# Designing a nanobody against a virion structural protein

The target is a viral protein annotated as a virion structural protein, or possibly one domain of it.

Target sequence: MATRPNIKLLKGVDNNVYALLNAQTGYPAVTVGAALRIQNKGGPDVYIQEGLASIEVNGGTTLTTNKQACTKSDAVGVIATCINNTIINVEVI

Starting nanobody, numbered sequentially along the chain: QVQLVESGGGLVQAGGSLRLSCAASGSISSAKQVGWYRQAPGKQRELVAAIYSNGRIDYADSVKGRFTLSRDNAKNTVYLQMNSLKPEDTAVYYCNVYSYGNYWGQGTQVTVSS

Co-folded model of the target and the binder:
Amino acid sequence: MATRPNIKLLKGVDNNVYALLNAQTGYPAVTVGAALRIQNKGGPDVYIQEGLASIEVNGGTTLTTNKQACTKSDAVGVIATCINNTIINVEVI
Amino acid sequence: QVQLVESGGGLVQAGGSLRLSCAASGSISSAKQVGWYRQAPGKQRELVAAIYSNGRIDYADSVKGRFTLSRDNAKNTVYLQMNSLKPEDTAVYYCNVYSYGNYWGQGTQVTVSS
């Protein structure tokens, strides 16, 4: 079973998770609103929030190393932020 | 910082057409996503159409077959051709560019009368 490649997150920006998934060449399109399982594969904390707005300080769901969270179906977007460059793994569920 | 300016919105009768334009102050050729969102009164902003860096183009189901997204990288401009407009297409339409940041225009009102 082939897994989807990790996504690089850039520090200091609102990383648009659906857009990053849909930019992966050779993998199926991901419908915006599909429920996602997101896992922090790096060391720095990752902060996740549904919607398109920037994540405020202390906002969002915190994923420490190897932790994961799922987004709801029908989210209009998913934003990920991090304090240092890192990677996440994302699967459609 | 990329600045985005939308134009082409307005009032149109149902069944009509409009073409939205979005001029970017910087290059959009390396953007990970370029497209349009819309927000109707009382609703959350939703994706209408996007072009991704790998050339993939997505449309919201409600606009497939009626709207066409395109871009002109030399002019740093994004277009949304909207045909067969319906009253439910009434919204503020926002240009979006996601690259090293997530940039939004100020929005252009599209109103479709029955």
């Amino acid at each position: 079973m082939a897994t989807r490649p990790n996504i690089k997150l850039l520090k200091g920006v609102d990383n648009n998770v659906y857009a990053l998934l849909n930019a992966q060449t050779g993998y199926p399109a991901v419908t915006v609103g599909a429920a996602l399982r997101i896992q922090n594969k790096g060391g720095p904390d990752v902060y996740i929030q549904e919607g398109l707005a920037s994540i405020e300080v202390n906002g969002g769901t915190t994923l420490t190393t190897n932790k994961q969270a799922c987004t709801k179906s029908d989210a209009v977007g998913v934003i990920a932020t991090c304090i240092n460059n890192t990677i996440i793994n994302v699967e459609v569920i | 910082q990329v600045q985005l300016v939308e134009s082409g919105g307005g009032l149109v009768q149902a069944g009509g057409s409009l073409r939205l334009s979005c001029a970017a102050s910087g290059s959009i050729s390396s953007a990970k996503q370029v497209g349009w969102y819309r927000q109707a009164p009382g609703k959350q902003r939703e994706l209408v159409a996007a072009i991704y860096s790998n050339g993939r183009i997505d449309y919201a189901d409600s606009v497939k077959g009626r709207f066409t997204l395109s871009r002109d990288n030399a002019k740093n401009t994004v277009y949304l051709q909207m045909n067969s407009l319906k009253p439910e297409d009434t919204a503020v339409y926002y240009c979006n560019v996601y690259s090293y940041g997530n940039y939004w225009g100020q929005g252009t009102q599209v109103t479709v009368s029955s």

All structures and effects on binding here are a prediction model's estimates, and none has been measured.

## Round 1: Tyr52Phe

The starting design is the first template. In its CDR2 loop, Tyr52 packs against target Ala19 and Asn22. What happens when the ring loses its hydroxyl?

Result: The variant is predicted to bind more weakly, has no reliable pose and is dropped. The hydroxyl may suit the polar surroundings of Asn22, although no hydrogen bond from it is modelled.

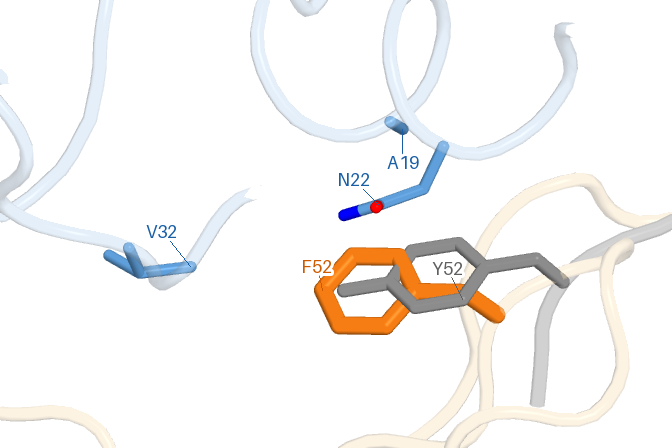
Tyr52Phe near target Ala19, Asn22 and Val32, with the old side chain gray, the new one orange and target residues blue. Here and below, any dashes link polar atoms that lie close in one sampled model; some don't hold up in repeat predictions, and the text doesn't count them.

## Round 2: Tyr52Asn

How does a small amide fare in place of binder Tyr52, against target Ala19 and Asn22?

Result: Predicted binding is much weaker, and the template stays. The pose is uncertain, but asparagine probably offers too little surface to replace the ring.

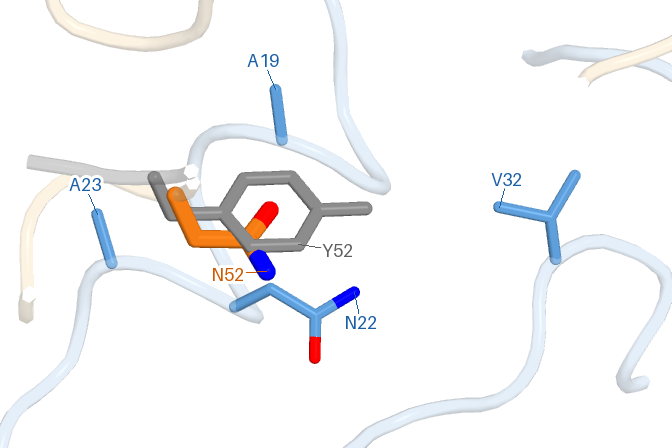
Tyr52Asn laid onto the template's pose, beside target Ala19, Asn22 and Ala23.

## Round 3: Asn54Arg/Tyr98Ser

Binder Asn54, in CDR2, hydrogen-bonds to the backbone of target Asn22 and touches Ala23. Tyr98, in CDR3, lies against target Asn15, Asn16, Ala19 and Leu20. What follows from lengthening one and shortening the other?

Result: The pair is predicted to bind more weakly and is discarded. The model cannot place it with confidence. Either a disturbed backbone bond or the missing ring could be responsible.

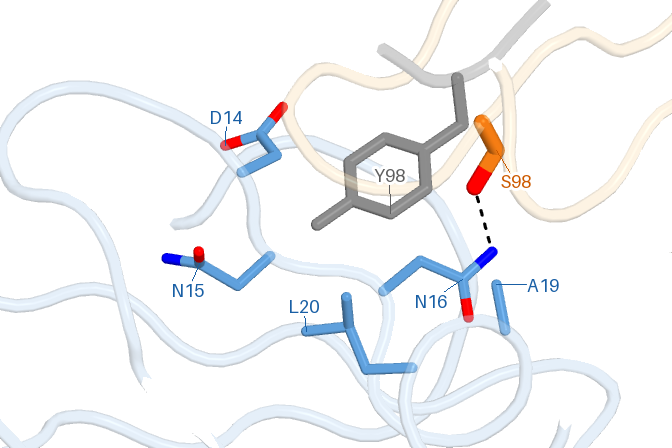
Tyr98Ser beside target Asn15, Asn16, Ala19 and Leu20.

## Round 4: Tyr52Thr/Asn54Tyr

Binder Tyr52 covers target Ala19 and Asn22, while Asn54 bonds to the Asn22 backbone. What if CDR2 carries its tyrosine at 54 instead?

Result: Much weaker binding is predicted, with no dependable pose, so neither substitution is kept. Losing the ring at 52 may suffice to explain this, but the effects cannot be separated.

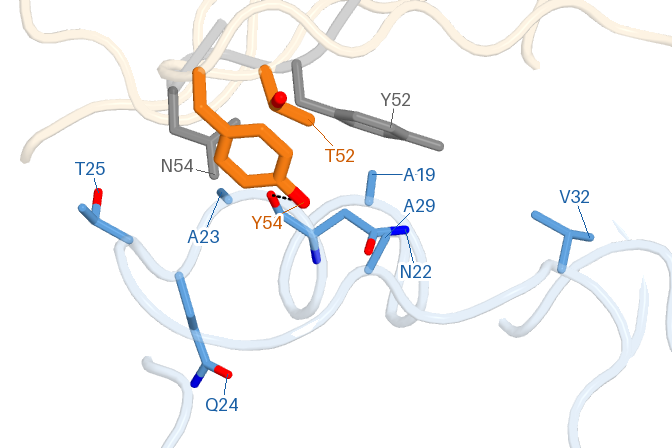
Tyr52Thr/Asn54Tyr near target Ala19, Asn22, Ala23 and Gln24.

## Round 5: Arg56Ile/Tyr98Phe

In CDR2, binder Arg56 hydrogen-bonds to the backbone of target Asn22 and Tyr27 and rests on Ala29. Tyr98 covers target Asn15, Asn16, Ala19 and Leu20. How do nonpolar replacements at both positions fare?

Result: This design is predicted to bind much more tightly and becomes the template. Phe98 keeps the tyrosine's packing, while Ile56 retains only Ala29. Binder Asn102 gains packing and a backbone hydrogen bond at target Asp14, and target Ala23 now meets binder Lys32 instead of Asn54. CDR3 may sit better without the hydroxyl, though this round alone cannot assign the credit.

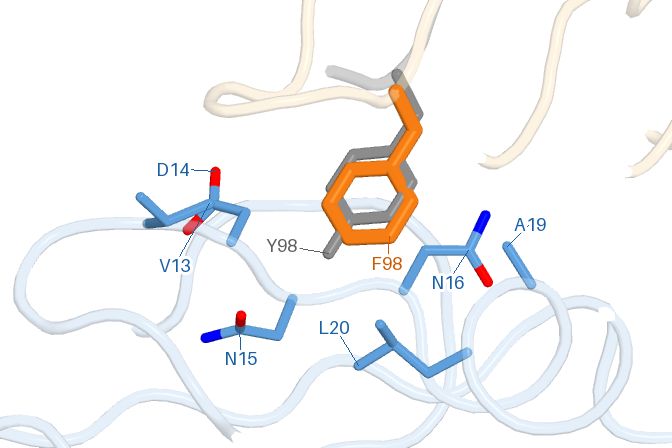
Tyr98Phe among target Asp14, Asn15, Asn16, Ala19 and Leu20.

## Round 6: Lys32Tyr

Binder Lys32, in CDR1, lies against target Leu20 and Ala23. What does an aromatic ring do here?

Result: The variant is predicted to bind more tightly and is the new template. Tyr32 packs on Leu20 alone, and may suit that hydrophobic side chain better than a flexible, charged lysine does. Target Asn16 switches its hydrogen bond from binder Gln33 to framework Tyr37, and binder Ile56 eases off target Ala29.

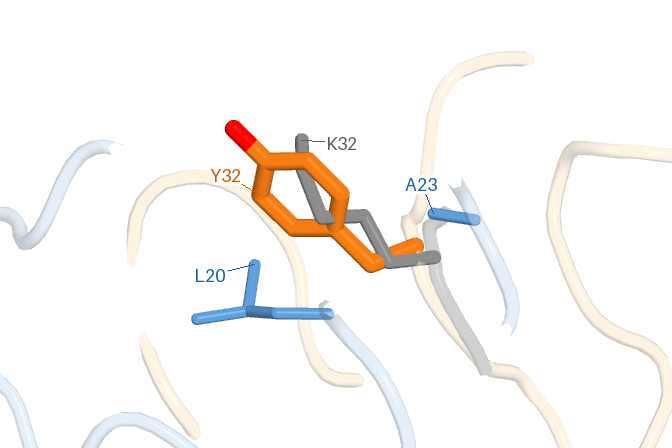
Lys32Tyr beside target Leu20 and Ala23.

## Round 7: Gly101Leu

Binder Gly101, in CDR3, only grazes target Val13. What comes of placing a leucine beside that valine?

Result: The variant is predicted to bind much more weakly and is set aside. Its pose is unreliable. The loop may need glycine's backbone freedom, or may lack room for a large side chain.

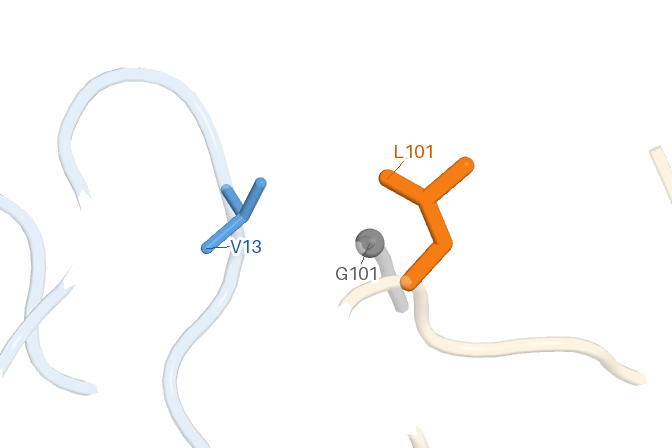
Gly101Leu next to target Val13.

## Round 8: Tyr52Asp

Binder Tyr52 still rests on target Ala19 and Asn22. How does a short acidic side chain compare?

Result: Predicted binding is far weaker, no pose is convincing, and Tyr52 stays. Aspartate presumably gives up the ring's packing while bringing a charge to uncharged partners.

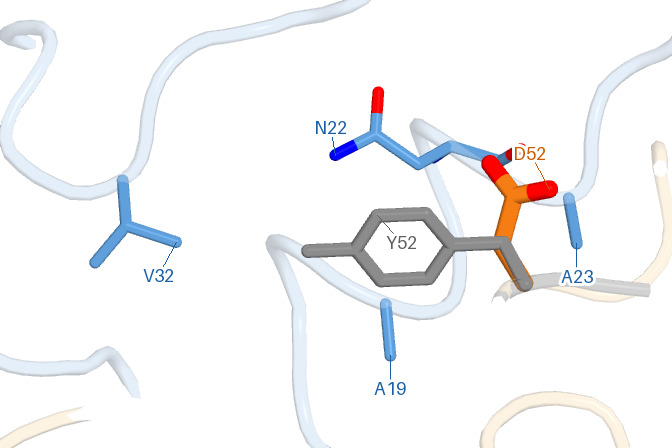
Tyr52Asp superimposed on the template's pose, near target Ala19, Asn22 and Ala23.

## Round 9: Ser53Asn

Binder Ser53, in CDR2, makes only glancing contact with target Ala23. What is the effect of a somewhat larger polar residue?

Result: The design is predicted to bind much more weakly and is not kept. Asn53 packs on Ala23, and binder Ile56 returns to target Ala29, so the contacts do not explain the loss.

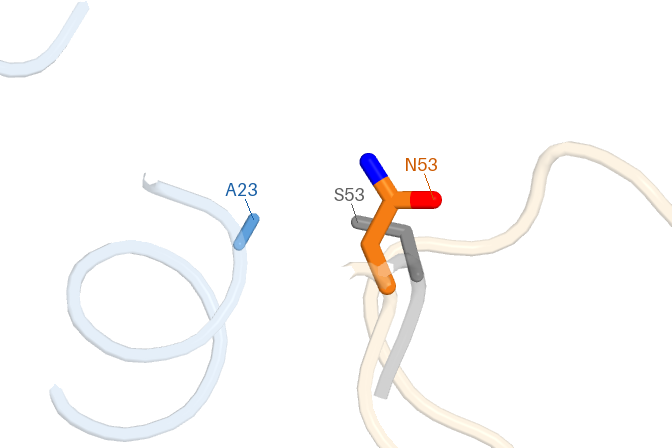
Ser53Asn beside target Ala23.

## Round 10: Ser53Phe

What if binder Ser53, at the fringe of target Ala23, becomes a bulky phenylalanine?

Result: The variant is predicted to bind about as tightly as the template, which is retained. Phe53 packs on Ala23 to no evident benefit. Since this ring fits, size alone is unlikely to explain the asparagine result.

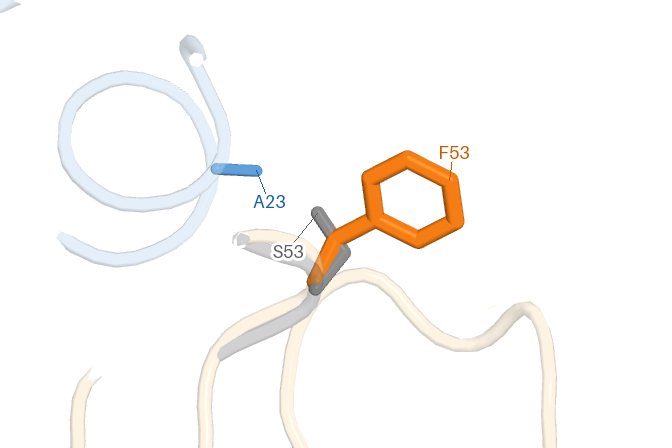
Ser53Phe beside target Ala23.

## Round 11: Gln33Asn/Gly101Arg

Binder Gln33, in CDR1, packs on target Ala19, and Gly101 skims target Val13. How does a shorter amide at 33 combine with a long, charged residue at 101?

Result: The pair is predicted to bind far more weakly, lacks a trustworthy pose and is dropped. Replacing Gly101 may again be the problem, but Asn33 could also fall short of Ala19.

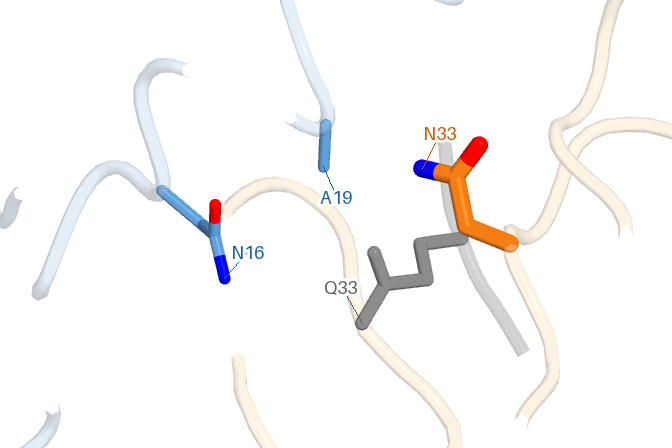
Gln33Asn near target Asn16 and Ala19.

## Round 12: Phe98Tyr

Binder Phe98 sits against target Asn15, Asn16, Ala19 and Leu20. What happens when its hydroxyl is restored?

Result: Predicted binding is much weaker, so Phe98 stays. Tyr98 keeps the packing and hydrogen-bonds to Asn15 and the Asn16 backbone, but binder Tyr37 loses its bond to Asn16. Binder Asn54 and Ile56 gain packing on target Asn22 and Ala29, respectively. The new bonds may not repay the cost of stripping water from the hydroxyl. This isolated reversal suggests that Phe98 drove the gain in round 5.

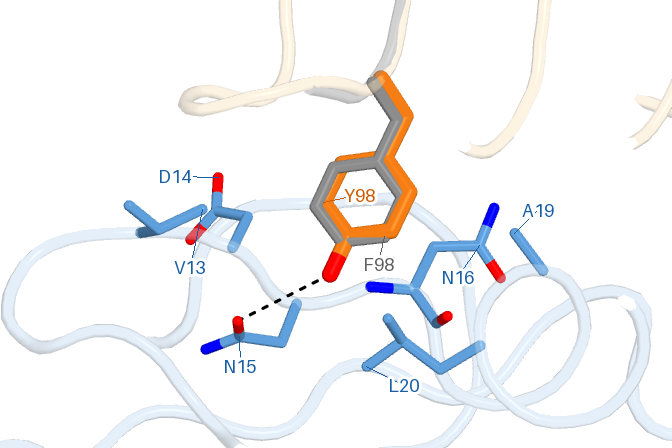
Phe98Tyr among target Asn15, Asn16, Ala19 and Leu20.

## Round 13: Ile56Arg

Binder Ile56 now hardly reaches target Ala29. How does the original arginine fare in this template?

Result: The design is predicted to bind more tightly and takes over as the template. Arg56 hydrogen-bonds to the backbone of target Asn22 and Tyr27 and packs on Asn22 and Ala29. Binder Tyr52 gains packing on target Ala23, Asn54 bonds to that residue's backbone, and framework Trp104 packs on target Leu52. Arginine's reach and hydrogen-bond donors seem to outweigh the nearby like charge of target Arg4. Isoleucine was probably just a passenger in round 5.

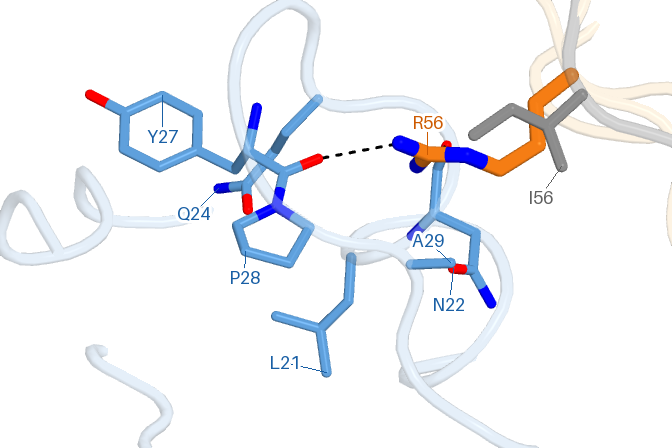
Ile56Arg near target Asn22, Tyr27 and Ala29.

## Round 14: Ser53Gly/Asn102Ile

Binder Ser53 brushes target Ala23, while Asn102, in CDR3, packs on target Asp14 and hydrogen-bonds to its backbone. What do glycine and isoleucine do in their places?

Result: Weaker binding is predicted, and the template is unchanged. Gly53 stays marginal. Ile102 packs on target Asp14, Ala53 and Ile79 but cannot make the side-chain hydrogen bond. Binder Tyr32 gains packing on target Asn15 and bonds to the Asp14 and Asn16 backbone, while framework Tyr37, Gln44 and Arg45 lose contacts with target Asn16, Val76 and Leu52, respectively. The binder may have shifted unfavorably, though neither substitution can be singled out.

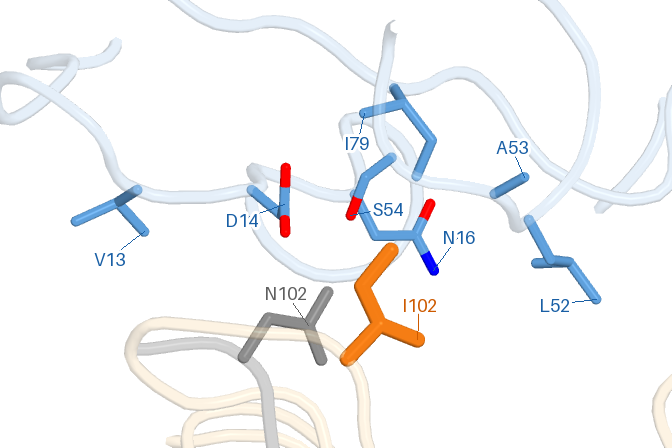
Asn102Ile near target Asp14, Ala53 and Ile79.

## Round 15: Asn102His

Binder Asn102 both packs on target Asp14 and bonds to its backbone. How does histidine, also able to hydrogen-bond, compare?

Result: This variant is predicted to bind much more weakly and is discarded. His102 keeps the backbone bond but loses the packing, suggesting that asparagine's compact shape matters as well as its polarity.

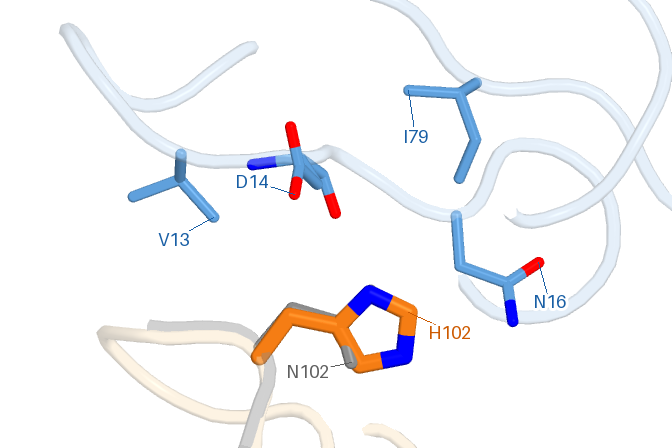
Asn102His near target Val13, Asp14, Asn16 and Ile79.

## Round 16: Arg56Leu/Asn102Gln

Binder Arg56 bonds to the backbone of target Asn22 and Tyr27, and Asn102 to that of Asp14. What follows from a nonpolar residue at 56 and a longer amide at 102?

Result: Predicted binding is far weaker, and neither substitution is kept. Leu56 holds only target Ala29, while Gln102 just skims Asp14, Asn16 and Ile79. Binder Tyr100 gains packing on target Leu10, but Tyr37 loses its bond to Asn16, and both Tyr52's packing and Asn54's bond at Ala23 disappear. Losing backbone bonds at both substituted positions is a plausible cause, with the share of each unknown.

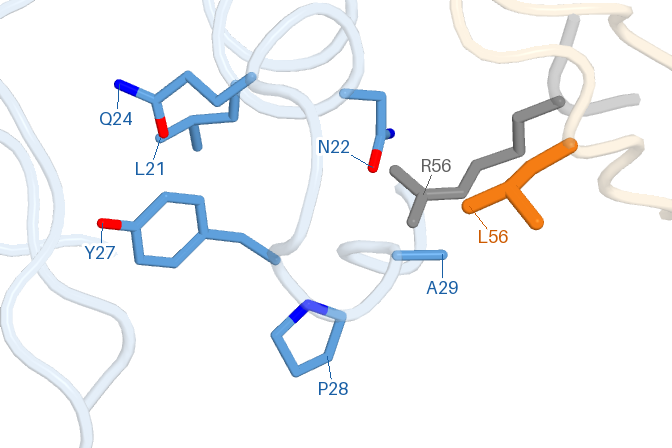
Arg56Leu near target Asn22, Tyr27 and Ala29.

## Round 17: Phe98Leu

Binder Phe98 spans target Asn15, Asn16, Ala19 and Leu20. How does a smaller hydrophobic side chain fare?

Result: The variant is predicted to bind much more weakly, and Phe98 is retained. Leu98 packs only on Asn16, so covering this patch appears to take a broad, flat ring.

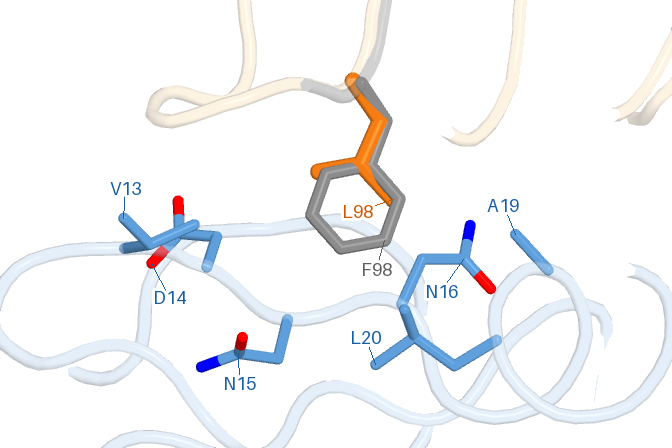
Phe98Leu among target Asn15, Asn16, Ala19 and Leu20.

## The resulting design

The best design is the template from round 13, which differs from the start by Lys32Tyr/Tyr98Phe. It is predicted to bind much more tightly than the starting nanobody, and its interface is modelled with confidence.

Final sequence: QVQLVESGGGLVQAGGSLRLSCAASGSISSAYQVGWYRQAPGKQRELVAAIYSNGRIDYADSVKGRFTLSRDNAKNTVYLQMNSLKPEDTAVYYCNVFSYGNYWGQGTQVTVSS

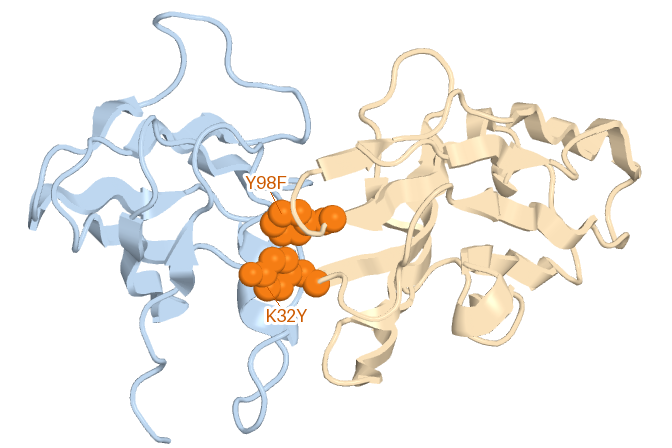
The final complex, with the target pale blue, the binder pale orange and the side chains that differ from the start as orange spheres.

## What this target wants from a binder

The predictions favor aromatic rings around the target's short helix, from Ala19 to Ala23, and the loop before it. Binder position 98 does best with phenylalanine over target Asn15, Asn16, Ala19 and Leu20. Position 52 prefers tyrosine against Ala19, Asn22 and Ala23, and position 32 prefers tyrosine to lysine against Leu20.

On either side, the predictions favor polar side chains that reach the target's backbone: binder Arg56 at Asn22 and Tyr27, and Asn102 at Asp14. Binder Asn54 bonds to the backbone from target Asn22 to Gln24, and Gln33 packs on Ala19, but neither was varied alone. The framework, never varied, also takes part: Tyr37 bonds to target Asn16, Gln44 meets Val76, and Tyr37, Arg45 and Trp104 pack on Leu52.

The predictions argue against tyrosine or leucine at binder position 98, small polar residues at 52, a large side chain in place of Gly101, asparagine at 53 and histidine at 102. Added contacts are an unreliable guide on this surface, since Phe53 gains packing with no predicted benefit and Tyr98 gains hydrogen bonds while predicted binding weakens sharply.